# Shaping a minibinder against a NeuD family acyltransferase

## The starting design and how it sat

We began with a 72-residue helical minibinder lying against a bacterial sugar O-acyltransferase of the sialic acid O-acetyltransferase NeuD family.

Here is the target: MAQEIFLFGAGGHAKVVLDIIEKQGLYQVVSIFDDNDSLENKGFCGYRIAGGRSRLLSARDSFGITTGIVAVGDNVNRMELASWMNRSGFDLISAVHPSCQIGHGVHIGSNTVVMAGTVINSDSYIGNSVVVNTAASIDHDCSIGDGVHIGPGCRLCGNVSVGSGTLLGVGTVVIPGIRIGERSIVGAGSVVVKDIPDGVTATGTPCTITTSR

And here is the starting binder: MVDVEDMTVDEFIARYEELVEEYGPGSEEVIDLLARFFSIYFSDHRTIRRHLEANGVDPEIAERTAERMRER

Predicted starting complex, target first:
């Protein structure tokens, strides 16, 4: 019998995460939660949304539901929820689609989602609460910080580092050896050929800084 | 009396014990309470049955409760 888990989040991202979990075959989602009170008791993918954080605490205390995953797309909210769950005694698992190609020596943290068609090559480090979105490729010896979102179809060359909380928009490409800082946003389709500092928005081909955050 | 959907776990346990004492563990009153409370957390009738049994509910009563949920 697969391990029972909860899923926190009931939006479009959560639909994808749920499908990945089902395809992994390691877990059974038995209860779904969301912080939006207006969603309580509404249907979601054949589930009834049980409620928010207080309801999750009740599920932990009453039924021993202590393991789950945060399925929220926003980087800040995902990381905050994960932090709250760790402090509240929950264990967080990662959802890795069976079609992913994962190289030797790759580390994947907790609460991380690796979507269909992804390739992660040797000795790369993927932190906690990361989203590696559909069909992205992360080459050898990359370092991806906590709460990063690697958008669909991104192509990271070897020895790239991406700081915590950063968003790489869909189709971003990054040449070897680049450092991208924390809490930055790289616009969709960007070609990153120089390091990007913390806390900026950058876009274009070649990618250049457009605003400080 | 609070609605089942608003009960704390302690309130649920107290109400459960009252209904069992008054009507018996296999009564419609007990089964309705169990079905409504467990359905707050779980949507699948097989999961509900497993958790009822894990919490000491007689397997026959757990099955009847889960079946009420399937019929909804």
């Amino acid at each position: 019998m697969a391990q029972e888990i909860f899923l926190f989040g009931a939006g479009g991202h959560a639909k994808v995460v749920l499908d990945i979990i089902e395809k992994q075959g390691l877990y059974q989602v038995v209860s779904i939660f969301d912080d939006n009170d207006s969603l309580e008791n509404k249907g979601f993918c054949g589930y009834r949304i049980a409620g928010g954080r207080s309801r999750l605490l009740s599920a932990r205390d009453s039924f021993g539901i202590t393991t789950g995953i945060v399925a929220v797309g926003d980087n800040v909210n995902r990381m905050e929820l994960a932090s709250w769950m760790n402090r509240s005694g929950f264990d967080l698992i990662s959802a890795v689609h069976p079609s992913c190609q994962i190289g030797h020596g790759v580390h994947i943290g907790s609460n991380t989602v690796v979507m269909a068609g992804t390739v992660i090559n040797s000795d790369s480090y993927i932190g906690n609460s990361v989203v590696v979105n559909t069909a992205a490729s992360i080459d050898h010896d990359c370092s991806i910080g906590d709460g990063v979102h690697i958008g669909p179809g991104c192509r990271l060359c070897g020895n790239v580092s991406v700081g915590s909380g950063t968003l790489l928009g869909v189709g971003t490409v990054v040449i070897p050896g680049i450092r991208i800082g924390e809490r930055s946003i790289v616009g969709a389709g960007s070609v990153v050929v120089k390091d990007i500092p913390d806390g900026v928005t950058a876009t274009g081909t070649p990618c250049t800084i457009t605003t400080s955050r | 009396m609070v609605d089942v959907e608003d009960m704390t776990v302690d309130e649920f346990i107290a109400r459960y014990e009252e209904l069992v004492e008054e009507y018996g563990p296999g009564s419609e009153e007990v089964i309705d309470l169990l079905a409504r409370f467990f359905s707050i957390y779980f949507s699948d009738h097989r999961t509900i049955r497993r958790h009822l049994e894990a919490n000491g509910v007689d397997p026959e009563i757990a099955e009847r409760t889960a079946e009420r949920m399937r019929e909804r």

All structures and outcomes here were computed rather than measured, so any effect on binding is a prediction that may not hold.

The binder's second helix did much of the touching. Its F37, F38 and Y41, with F42 in the following loop, gathered around the target's F63, and Y41 also reached target R55, S58 and A59. From the third helix, binder T47 rested on target V30, while R50 and H51 engaged target E4.

Each mutant was built on the best design so far, which I'll call the working design, and compared with it. Edits always refer to the binder.

## The aromatic cluster and the edge near E4

The first mutant combined F38M and F42W, and it underperformed badly in silico. Both phenylalanines had rested against target F63, with F42 also touching V30. The mutant could not be placed reliably on the target. Perhaps this patch suited neither a flexible methionine nor a bulkier ring, but the two effects could not be separated.

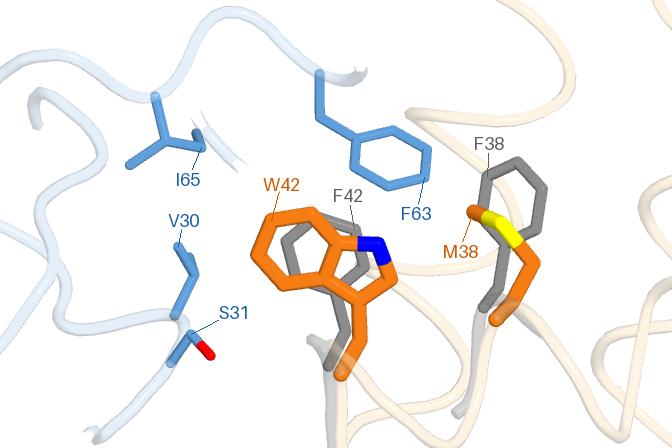
F42W and F38M near target V30, S31, F63 and I65, with old side chains in gray, new ones in orange and target residues in blue. Each close-up shows one of several predicted models, with close polar atoms joined by dashes; only those that persist from model to model count as bonds in the text.

F37M with R50E also underperformed by a wide margin, leaving no trustworthy bound model. Binder F37 had leaned on target F63, and R50 had formed a salt bridge with target E4 and a hydrogen bond to Q28. A glutamate facing E4 would be expected to repel it, though the lost ring may have mattered too.

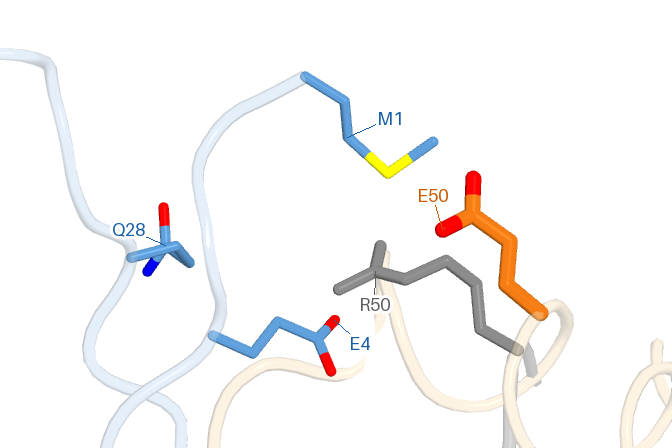
R50E beside target M1, E4 and Q28.

Next came Y41F, A54R and A66I, which together outperformed the starting design in silico. Without its hydroxyl, binder F41 kept the same packing and the backbone hydrogen bond to target S31. Position 54, previously out of contact, now formed a salt bridge with target E4, while I66 made no lasting contact. Binder V9 also settled against target D61 and S62, and F37 against S62. The salt bridge was a plausible contributor, and all three edits went forward.

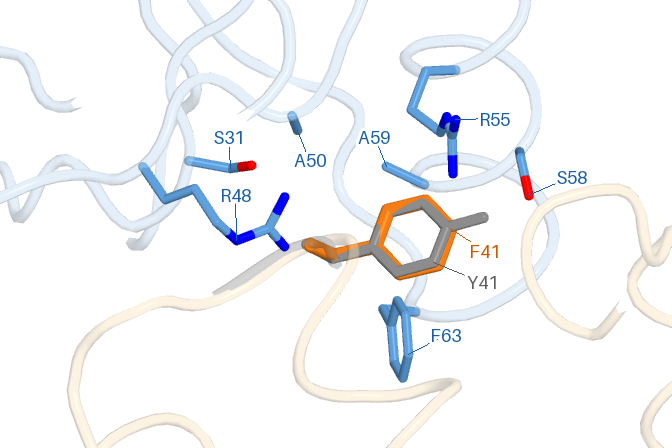
Y41F among target S31, R55, S58, A59 and F63.

With F37Y and T47I, the mutant outperformed the working design. The tyrosine stayed on target F63 and added a hydrogen bond to S62. On the third helix, isoleucine gave up threonine's hydrogen bond to target Q28 but packed against both Q28 and V30. Either the new polar anchor or the larger nonpolar surface could have helped. We kept both.

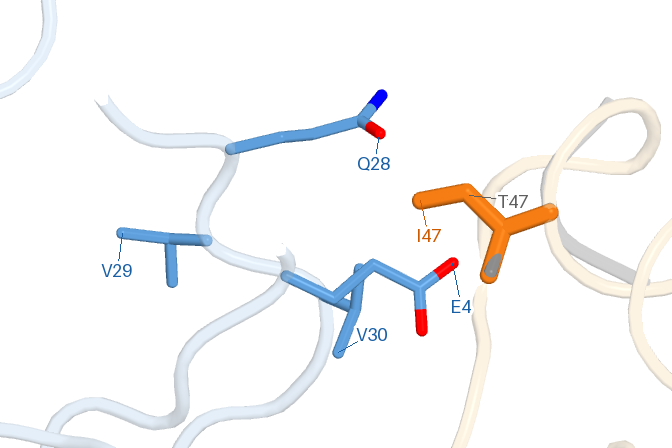
T47I alongside target E4, Q28, V29 and V30.

A mutant carrying Y37Q, F38A, F41I and I47L underperformed severely in silico. It removed the three second-helix rings that had covered target F63 and reshaped the side chain over V30. No convincing complex emerged, probably because so much aromatic packing went at once.

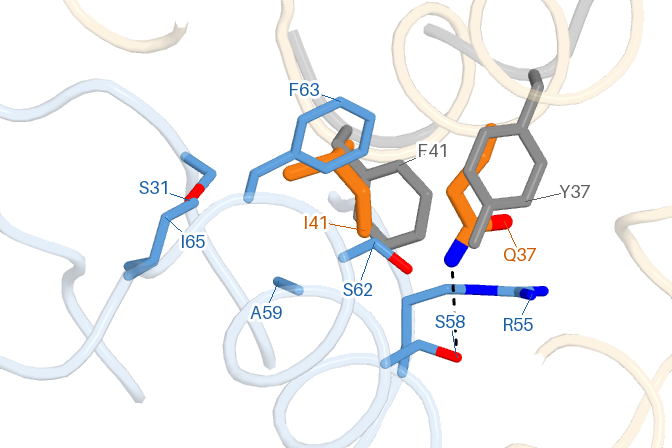
F41I and Y37Q near target S31, R55, S62 and F63.

Y37T, S39D and R50K likewise fell far short of the working design. Binder Y37 had engaged target S62 and F63, S39 had only grazed R48, and R50 had spanned M1, E4 and Q28. Shorter side chains at 37 and 50 may have lacked the reach, but there was no dependable bound structure to check.

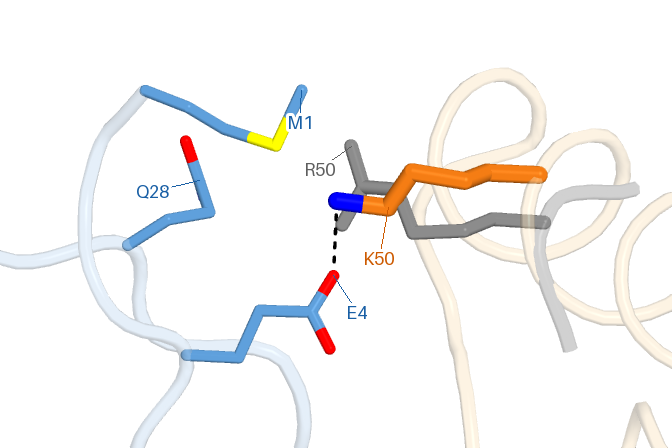
R50K with target M1, E4 and Q28.

## The binder's N-terminal end and the surroundings of F63

The pair E5A and V9A outperformed the working design in silico and was carried forward. Binder position 5 still hydrogen-bonded to target R55 through its backbone, which needs no particular side chain. Alanine at 9 touched target D61, as valine had. The contacts did not explain the gain.

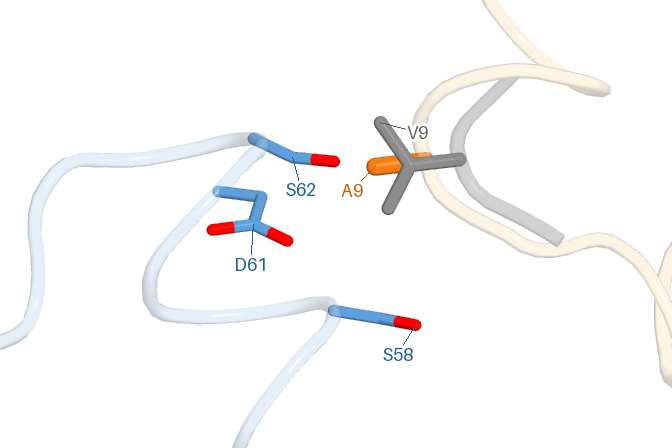
V9A next to target S58, D61 and S62.

A9V, Y37D and F41Y together underperformed heavily. Valine touched target S62 as well as D61, and Y41 kept most of its neighbors but lost target F33. Aspartate at 37 gave up the hydrogen bond to target S62 and scarcely reached F63. Since earlier working designs had contained V9 and Y41, the likeliest cause was a short, charged side chain replacing the ring at 37.

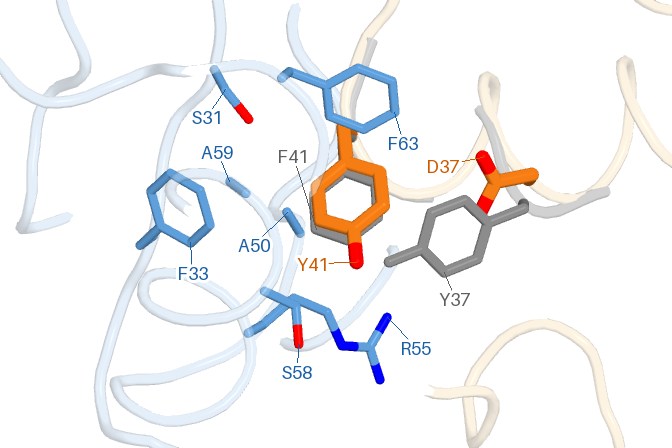
F41Y and Y37D near target S31, F33, R55 and F63.

M1S with H51F performed about level with the working design in silico. Binder position 1 had no steady contact either way. At 51, phenylalanine lost histidine's hydrogen bond to target E4, kept the packing on E4 and F63, and added V30 and I65. That may have been an even trade, and neither edit was retained.

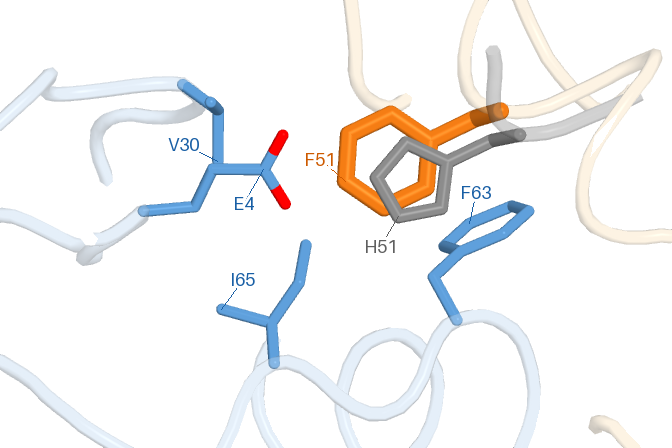
H51F among target E4, V30, F63 and I65.

Then Y37F, F38V, I47P and R54H underperformed drastically, with no reliable placement on the target. The original residues had supplied the hydrogen bond to target S62, packing on F63 and V30, and a salt bridge to E4. Proline could also have disturbed the third helix, and a mostly neutral histidine is a poor substitute for arginine's charge.

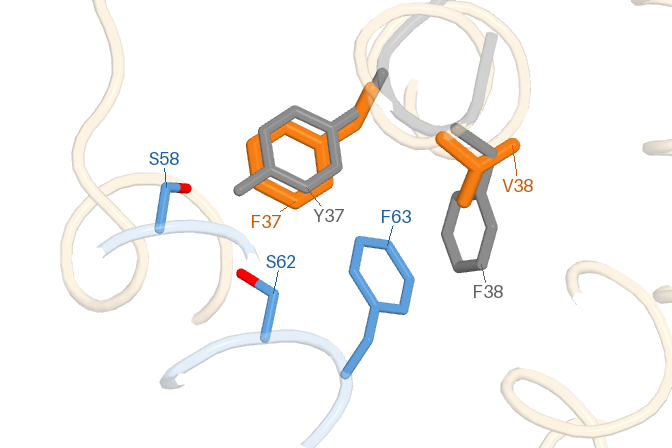
Y37F and F38V by target S58, S62 and F63.

The combination of M7Q, Y37F, F41L and I47T also underperformed greatly and yielded no credible complex. Binder M7 had only brushed target S58, whereas F41 had nestled among target F33, R55, S58, A59 and F63. We had already seen F37 and T47 in bound models, so suspicion fell mainly on leucine, which lacks the ring's broad face.

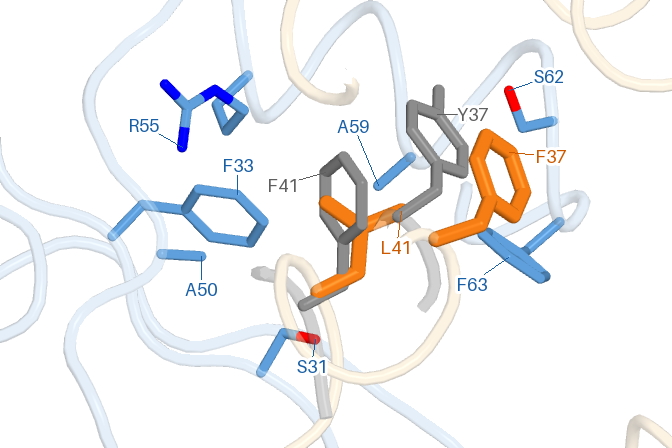
F41L and Y37F near target F33, R55, A59, S62 and F63.

## The outer surface and the polar rim

E17R and E60A made no appreciable difference in silico and were not kept. These positions, on the binder's first and fourth helices, had no sustained target contact before or after, which probably explained why even reversing a charge mattered so little.

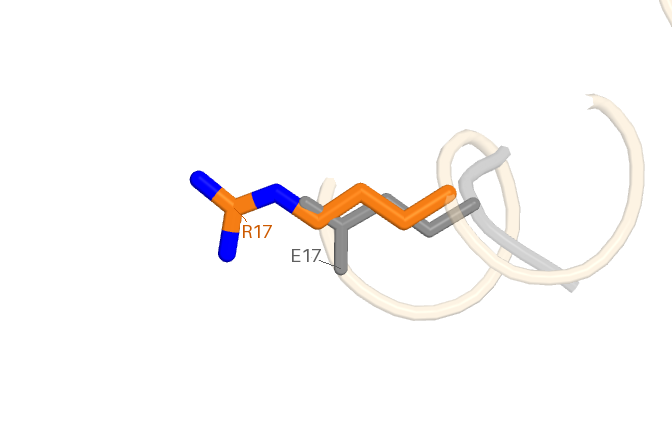
E17R, with no target residue close enough to be drawn.

The mutant with F38V and S39D underperformed the working design. Valine still touched target F63. Aspartate turned a glancing contact with target R48 into a salt bridge and a backbone hydrogen bond, but binder S43 lost its own hydrogen bond to the R48 backbone. That loss, or the smaller side chain at 38, may have outweighed the new charge pair.

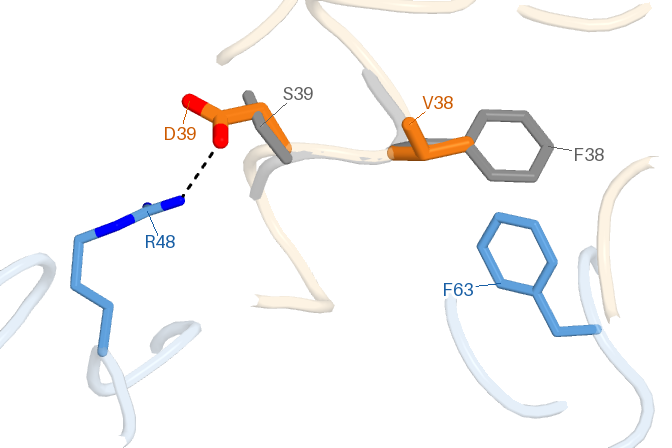
S39D and F38V with target R48 and F63.

For R50K and H51W, the result was a steep underperformance in silico. Lysine preserved the salt bridge to target E4 but let go of M1 and Q28. Tryptophan stayed on target F63 and exchanged its contacts with E4 for a hydrogen bond to the S62 backbone. Binder I47 also came away from target Q28. Keeping the charge at 50 was apparently not enough to hold this edge together.

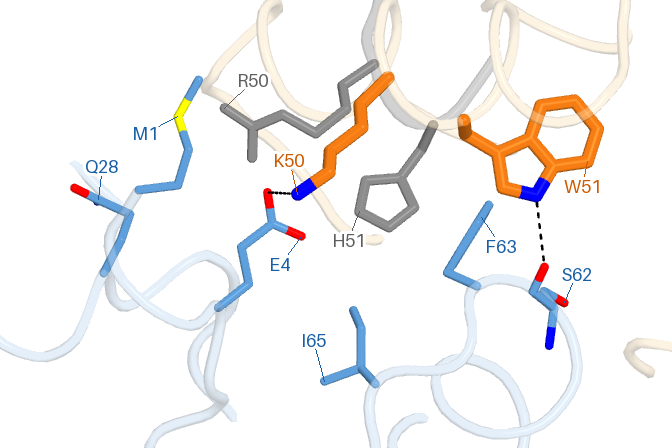
H51W and R50K near target M1, E4, Q28, S62 and F63.

## The nonpolar patch and its flanks

T8D, Y16R, H51F and I61T, taken together, outperformed the working design in silico. Binder position 8 still only skimmed target S58, and 16 and 61 made no steady contact. F51 again traded the hydrogen bond to target E4 for added packing on V30 and I65. Because H51F had brought no gain alongside M1S, it could not take the credit by itself, and the other edits may have acted through the binder's fold or charge. All four were adopted.

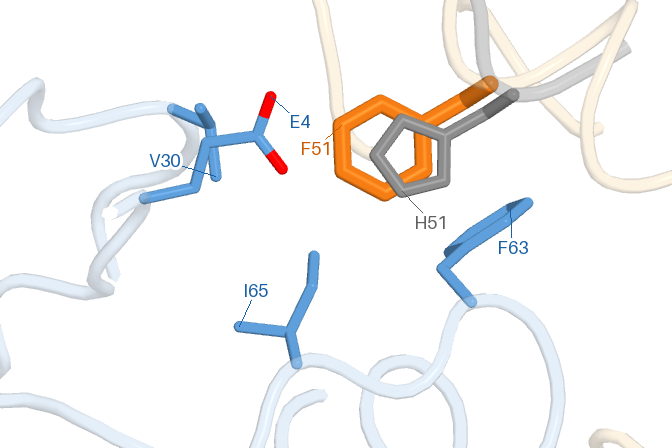
H51F facing target E4, V30, F63 and I65.

A5L, Y37F and R54K underperformed the new working design. Leucine kept the backbone hydrogen bond to target R55, and lysine kept the salt bridge to E4. Phenylalanine packed much as tyrosine had but could not hydrogen-bond to target S62, while binder S43 switched from the backbone of target R48 to that of G46. The missing hydroxyl was a reasonable explanation, though it was not tested alone.

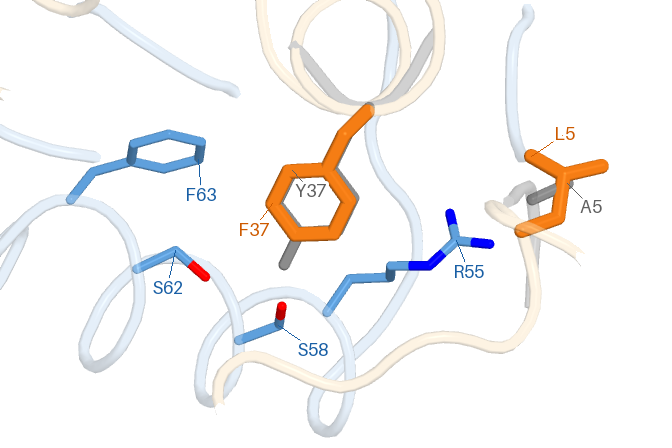
Y37F and A5L near target R55, S58, S62 and F63.

With D10A and I48A, performance in silico was essentially unchanged. Neither position, on the binder's first and third helices, held a steady contact with either side chain, and we left the working design as it was.

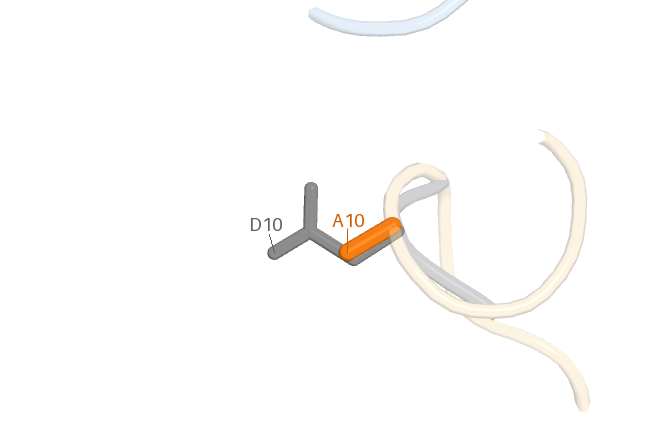
D10A, with no target residue near enough to appear.

## What this target wants from a binder

The best design overall was the one that took up T8D, Y16R, H51F and I61T, on top of the earlier Y41F, A54R, A66I, F37Y, T47I, E5A and V9A. It far outperformed the start in silico, and its interface was predicted with confidence.

Its sequence was: MVDVADMDADEFIARREELVEEYGPGSEEVIDLLARYFSIFFSDHRIIRRFLERNGVDPETAERTIERMRER

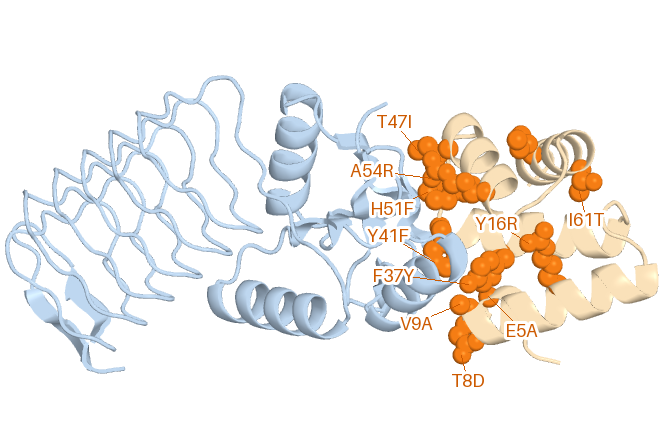
The whole final complex, with the target in pale blue, the binder in pale orange and side chains that differ from the start as orange spheres.

The predictions favored an aromatic cover over target F63 and its neighbors V30 and I65, supplied by binder Y37, F38, F41, F42 and F51, although histidine also served at 51. Position 41 suited a phenylalanine reaching toward target F33 and A59. Position 37 suited a tyrosine, whose hydroxyl could reach target S62, and 47 suited an isoleucine over target Q28 and V30.

At the rim, they favored arginines at binder 50 and 54 facing target E4, with R50 also reaching Q28. Small residues at binder 5 and 9 were sufficient, and serines at 39 and 43 made hydrogen bonds with target R48 that involved the backbone.

Most edits came in groups, so the warnings apply to combinations. The predictions went against mutants that stripped rings from the cluster, enlarged 42 or 51 to tryptophan, put aspartate at 39, or replaced either arginine, even with lysine. Above all, they favored keeping the aromatic core intact, since a new salt bridge did not rescue the mutant that gave up F38.